# Designing a minibinder for a Clostridiaceae monooxygenase

The target is antibiotic biosynthesis monooxygenase from Clostridiaceae bacterium.

Target sequence: MKTIIADFKVMPNKLEQFLSLAKELHSKTLTEEGNVSYIFCKKPDSTYDFAFFEVWHDDLAIEKHNRSEHFTRLIPQMVELCEGEPIVQMYEVYNFEAD

Starting binder: RIEVDPDDVVVTGYGDKLYAFYQRPGKPLVLARALLSELPPGARNLDDPASVEAARRFFAEVIAERLNR

The two are predicted to dock like this:
């Protein structure tokens, strides 16, 4: 399984628009077969810093997500409401029982 | 040297820009964007399949440059 953290820094005057788009992206992403978890979070001490905490079955699931209608339609609109580009980090779930 | 196949690039439009998404297995998504004025004239109309192909080639080069820096 793969874990992704995608950080967004929203422009102060664009918060309502961003949250509306993020809500739709969240709702549609939860319908994807390859999605294990999709959690939208706000940093506790910031009005404008958000992240998606995501778990996917494999790289194929991530590829399908990145090619999906909702991702390709919504992400450009969300990015235009942010300062800079989103910061994306990827991790693999560690297996303590492996050699 | 990392090569980017244009067929692996997804292109979409929003506002006065095109966006490109490129995913390698096990690597974070690469997002690129360009103003329509920055693209070749033949790559600016996503309703035209030839223009989509030209846009994919444009972004494949942009992304390859970034990845090989």
């Amino acid at each position: 399984m793969k874990t992704i953290i995608a950080d967004f820094k929203v422009m102060p005057n664009k918060l309502e628009q961003f949250l509306s788009l993020a809500k739709e992206l969240h709702s549609k992403t939860l319908t994807e077969e390859g999605n294990v978890s999709y959690i939208f979070c706000k940093k506790p001490d910031s009005t404008y810093d958000f992240a998606f905490f995501e778990v996917w079955h494999d790289d194929l699931a991530i590829e399908k997500h990145n090619r999906s209608e909702h991702f390709t339609r919504l992400i450009p609109q969300m990015v235009e409401l942010c300062e800079g580009e989103p910061i994306v980090q990827m991790y693999e779930v560690y297996n303590f029982e492996a050699d | 040297r990392i090569e980017v196949d244009p067929d692996d690039v997804v292109v979409t439009g929003y506002g006065d820009k095109l966006y490109a998404f490129y995913q390698r297995p096990g690597k974070p998504l690469v997002l690129a964007r360009a103003l329509l004025s920055e693209l070749p004239p033949g790559a600016r109309n996503l309703d035209d399949p030839a223009s989509v192909e030209a846009a994919r080639r444009f972004f494949a080069e942009v992304i390859a440059e970034r990845l090989n820096r």

Every structure and binding outcome here is a computational prediction, not a measurement.

## The binder's first and third strands

Q: Trial 1 makes Y14Q in the starting design, the first template. The binder's Tyr14 rests against the target's Pro76, Gln77 and Glu80. What happens?

A: Predicted binding is much weaker, and the binder cannot be placed reliably. Glutamine probably cannot replace the broad ring against this helix.

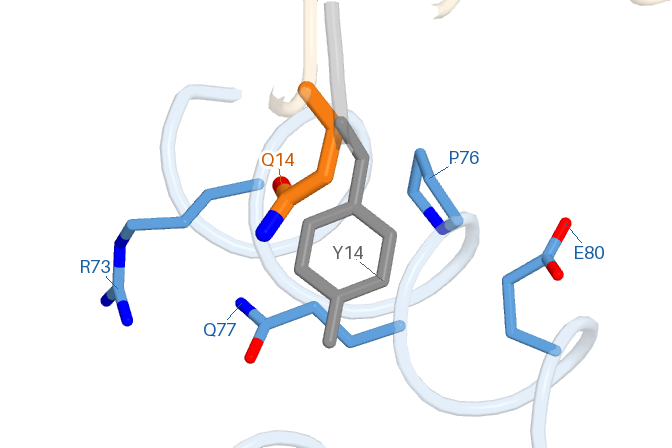
Y14Q with target Arg73, Pro76, Gln77 and Glu80; the old side chain is gray, the new one orange and target residues blue. Each close-up shows one of several predicted models, with close polar atoms joined by dashes; the text counts only contacts that most of the models share.

Q: Trial 2 makes L31I. Leu31, on the third strand, only grazes the target's Ile75, Val79 and Glu85. How does its isomer fare?

A: It outperforms the template in silico. Ile31 packs against target Pro86, binder Tyr19 gains target Val79, and binder Pro25 reaches target Asp59, although binder Leu29 leaves target Asn66. Isoleucine's branching near the backbone suits strands and may improve the fit. L31I joins the template.

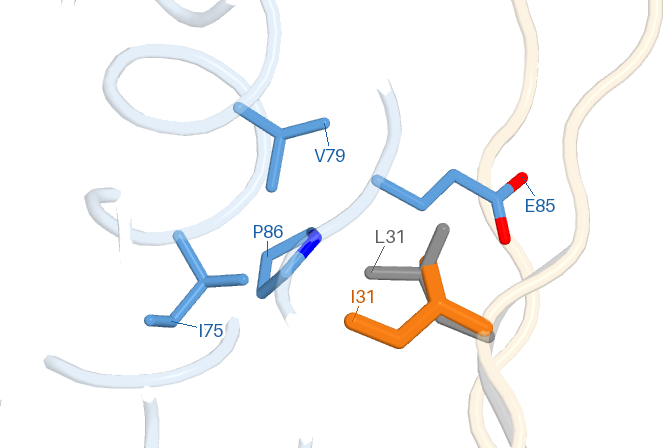
L31I with target Ile75, Val79, Glu85 and Pro86.

## The loop near target Asp59 and the neighboring strands

Q: The binder's Pro25 now lies against target Asp59. What does P25Y do in trial 3?

A: It is predicted to be very damaging. Tyr25 keeps that contact and hydrogen-bonds to target Glu63, but binder Gly26 loses its backbone hydrogen bond to Asp59, and binder Thr12 leaves target Thr72. Proline's rigidity may matter more than the added bond.

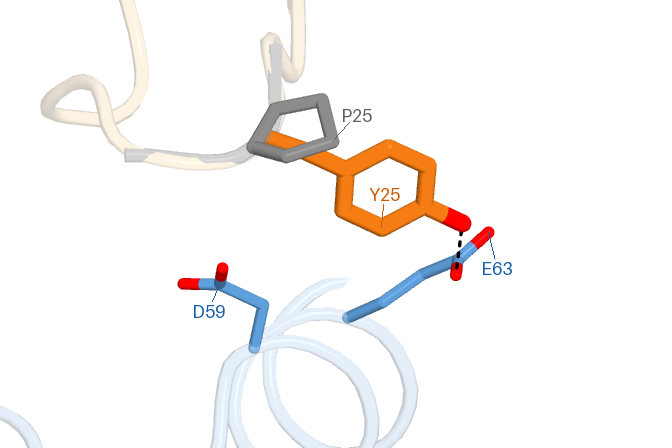
P25Y with target Asp59 and Glu63.

Q: Trial 4 tries I31S, replacing the side chain that meets target Pro86. What is the result?

A: Predicted binding is far weaker, with no dependable docking arrangement. Serine is probably too small and polar to cover the proline ring.

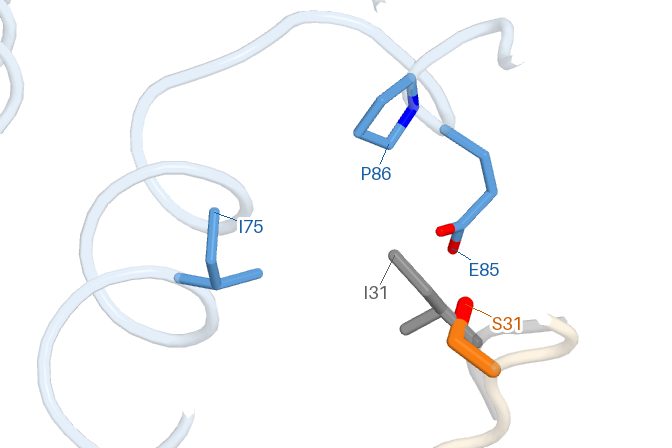
I31S with target Ile75, Glu85 and Pro86.

Q: Trial 5 combines Y14S+F21L. Tyr14 covers target Pro76, Gln77 and Glu80, while second-strand Phe21 meets target Phe71, Thr72, Ile75 and Pro76. How does the pair perform?

A: It underperforms badly in silico, leaving the binder's position uncertain. Losing both rings probably removes much of the packing against the helix, but their separate effects are unknown.

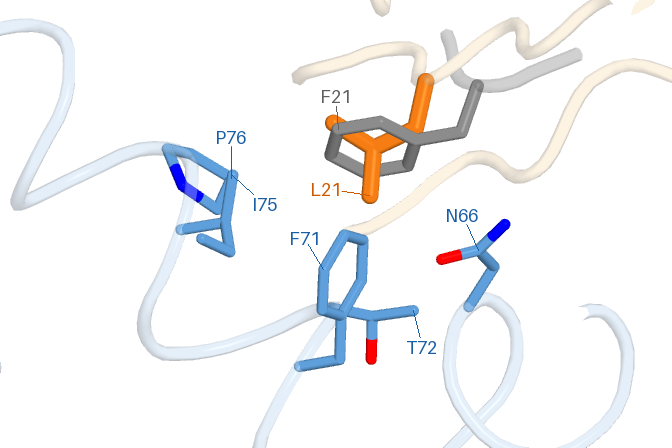
F21L with target Asn66, Phe71, Thr72, Ile75 and Pro76.

Q: First-strand Gly13 has no lasting contact with the target. What follows from G13P in trial 6?

A: The substitution is predicted to impair binding. Pro13 makes no lasting contact either, so contacts do not explain the result.

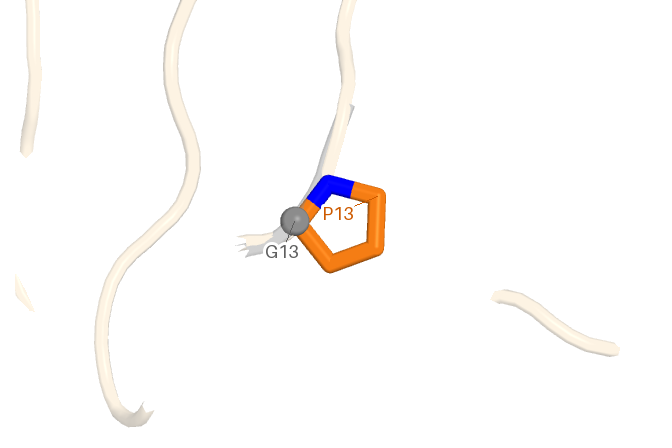
G13P, with no target residue near enough to draw.

Q: Trial 7 pairs Y14G+G26A. Tyr14 lies on target Pro76, Gln77 and Glu80, and Gly26's backbone hydrogen-bonds to target Asp59. What is predicted?

A: The pair is predicted to be very harmful, and no trustworthy complex emerges. Removing the ring could be enough, as trial 1 suggests, so the effect of Ala26 remains unknown.

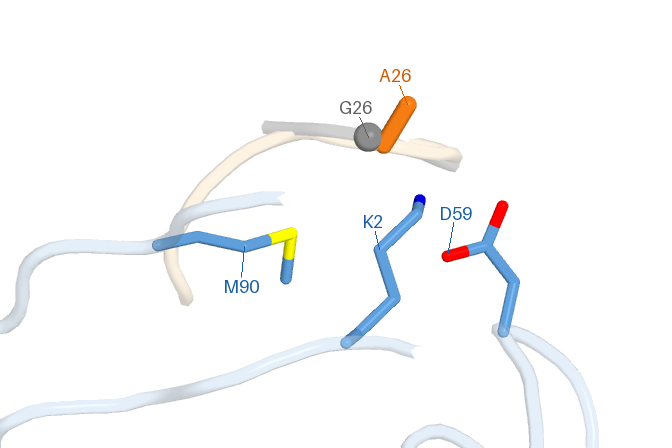
G26A with target Lys2, Asp59 and Met90.

Q: Trial 8 returns to Pro25, which touches target Asp59, with P25L. How does leucine compare?

A: Predicted binding is weaker. Leu25 still touches Asp59, but binder Gly26 loses its bond to that residue and binder Ile31 leaves target Pro86. Both replacements of Pro25 break the Gly26 bond, suggesting that proline shapes the loop.

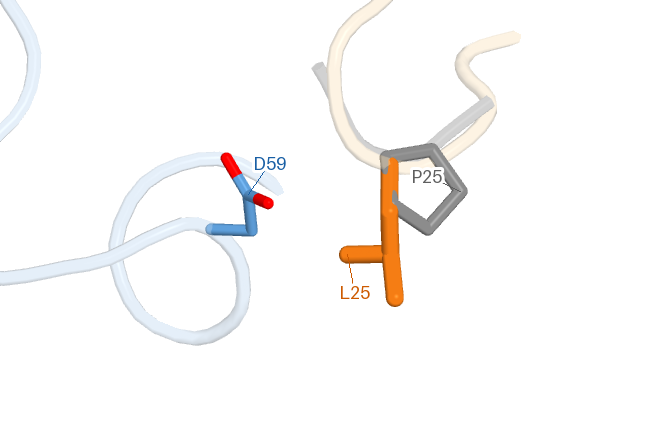
P25L with target Asp59.

## Facing the target's helices

Q: Trial 9 makes Y19L. Second-strand Tyr19 packs against target Pro76, Val79 and Glu80 and hydrogen-bonds to Glu80. What changes?

A: The design underperforms by a wide margin in silico and has no reliable placement. Leucine offers neither a ring nor a hydroxyl, and either loss could matter.

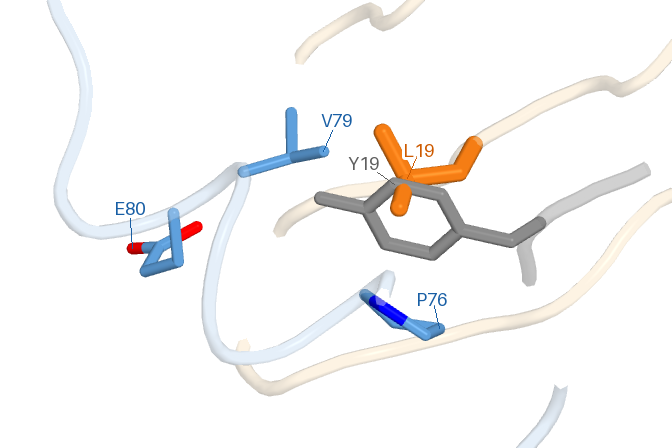
Y19L with target Pro76, Val79 and Glu80.

Q: First-strand Val10 leans on target Arg67. What does V10A do in trial 10?

A: It is predicted to impair binding severely. Ala10 has no lasting target contact, binder Thr12 and Phe21 both leave target Thr72, and binder Pro25 leaves target Asp59. Valine's bulk may help seat the whole sheet.

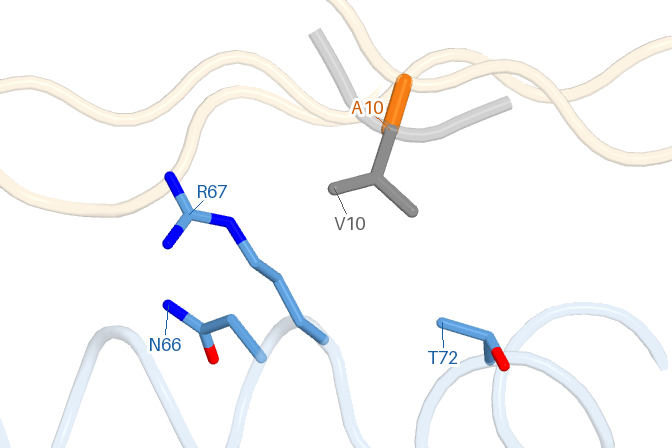
V10A with target Asn66, Arg67 and Thr72.

## The first strand and the loop after the second

Q: Trial 11 combines G13P+G26N. Gly13 has no persistent partner, and Gly26 bonds through its backbone to target Asp59. What is the outcome?

A: The pair is predicted to be advantageous. Asn26 hydrogen-bonds to target Lys2 instead, and binder Gln23 gains target Ile62, while binder Pro25 leaves Asp59. Pro13 still lacks a partner. Since G13P alone underperforms on the same template, Asn26 probably supplies the gain, though it is never tested alone. Both substitutions enter the template.

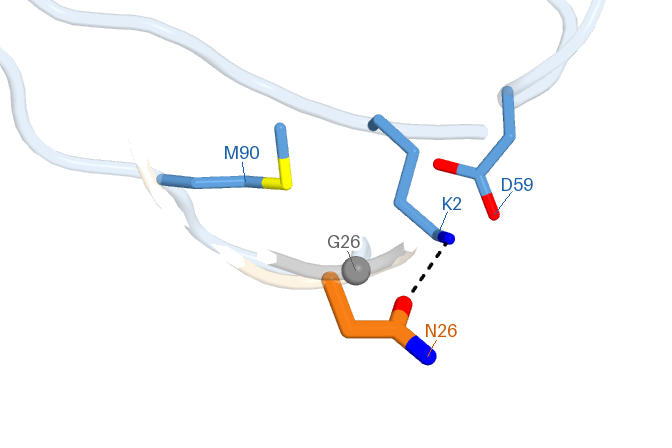
G26N with target Lys2, Asp59 and Met90.

Q: The loop's Gln23 packs against target Ile62 and hydrogen-bonds to target Asn66. How does Q23E fare in trial 12?

A: Predicted binding is much weaker. Glu23 keeps the Asn66 bond and forms a salt bridge with target Arg67, but trades Ile62 for target Glu63. Burying a negative charge beside that glutamate may cost more than the bridge returns.

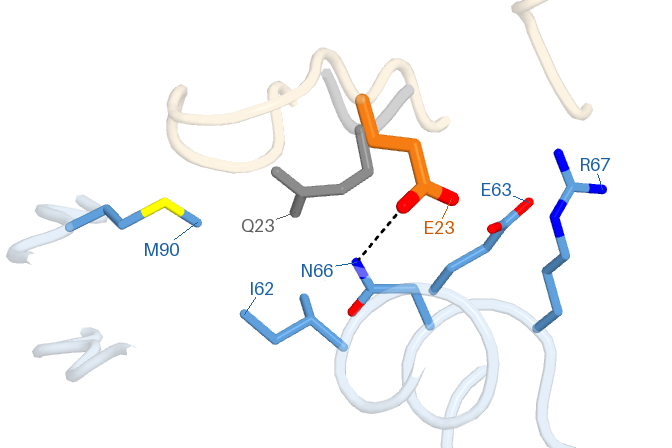
Q23E with target Ile62, Glu63, Asn66, Arg67 and Met90.

Q: Trial 13 tests T12F on the first strand, where Thr12 meets target Thr72. What happens?

A: It is predicted to be harmful. Phe12 lands on target Pro76, which binder Phe21 now leaves. Despite some gains nearby, binder Asp7 and Val10 both lose target Arg67. The large ring may tilt the sheet away from that end of the site.

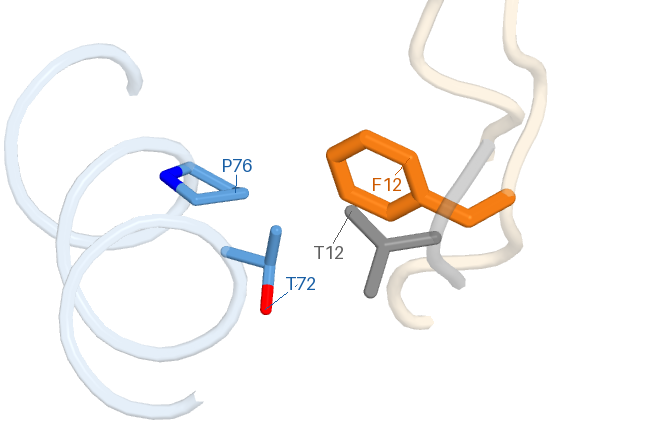
T12F with target Thr72 and Pro76.

## Around the edges of the interface

Q: Trial 14 makes L39A, in a binder loop where Leu39 has no persistent target contact. What is the effect?

A: It is predicted to improve binding. Ala39 has no persistent contact either, though binder Lys17 regains packing against target Glu80. That packing also appears in trials 12 and 13, so it does not explain the gain by itself. L39A is carried into the template.

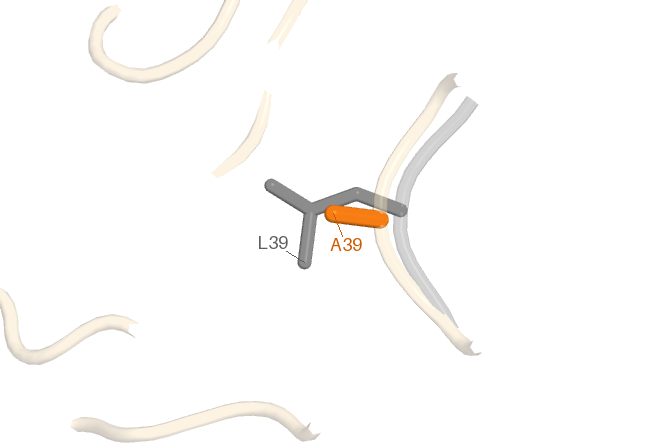
L39A, with no target residue near enough to draw.

Q: Trial 15 combines K17R+I31H. Second-strand Lys17 packs and forms a salt bridge with target Glu80, and Ile31 rests on target Pro86. How does the design respond?

A: The pair is predicted to be highly damaging, with no convincing bound arrangement. Arginine preserves the charge, so the more polar histidine is the likelier cause, consistent with I31S. Neither substitution is tested alone, however.

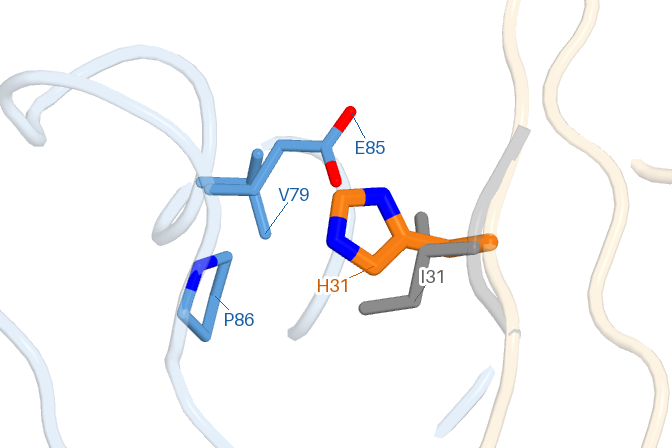
I31H with target Val79, Glu85 and Pro86.

Q: The loop's Lys27 only brushes target Met90. What does K27G do in trial 16?

A: It underperforms in silico. Gly27 still brushes Met90 and binder Leu29 gains target Val88, but the hydrogen bonds from binder Gln23 to target Asn66 and binder Asn26 to target Lys2 disappear. Glycine may loosen the loop that aligns them.

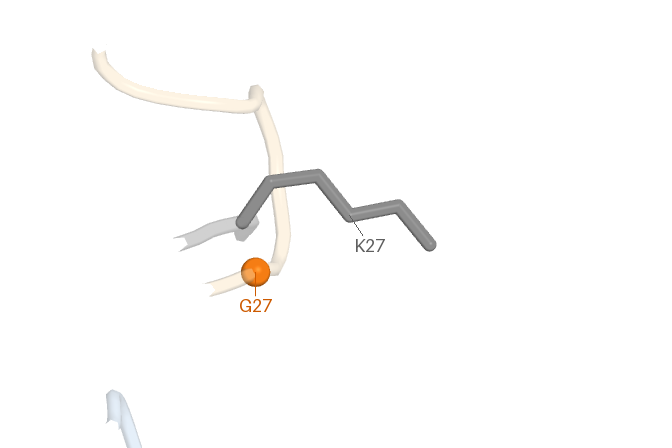
K27G, with no target residue near enough to draw.

## What this target wants from a binder

The best design carries G13P+G26N+L31I+L39A. It far outperforms the starting binder in silico, and its interface is predicted with confidence.

Final binder: RIEVDPDDVVVTPYGDKLYAFYQRPNKPLVIARALLSEAPPGARNLDDPASVEAARRFFAEVIAERLNR

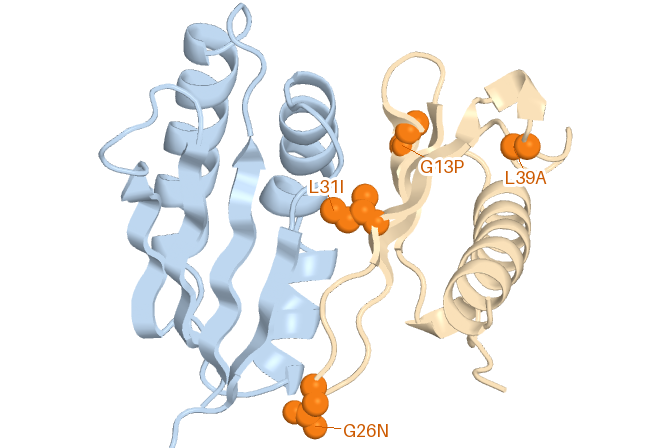
The final complex, with the target pale blue, the binder pale orange and side chains that differ from the start as orange spheres.

The predictions favor aromatic rings against the target's helical stretch from Phe71 to Glu80: binder Tyr14, Tyr19 and, on less direct evidence, Phe21. Target Glu80 accepts a hydrogen bond from Tyr19 and pairs with the binder's positively charged Lys17 and Arg33.

On either side, they favor compact, branched binder residues: Val10 against target Arg67, Thr12 against target Thr72 and Ile31 against target Pro86. In the binder's loop, they favor Pro25 and neutral amides, with Gln23 bonding to target Asn66 and probably Asn26 to target Lys2. Alanine is preferred to leucine at binder position 39, for unclear reasons.

The predictions disfavor removing the binder's tyrosine rings, shrinking position 10, or placing a bulky ring at 12, an acid at 23, glycine at 27 or a polar side chain at 31. A new hydrogen bond or salt bridge is not expected to help if it costs the surrounding fit.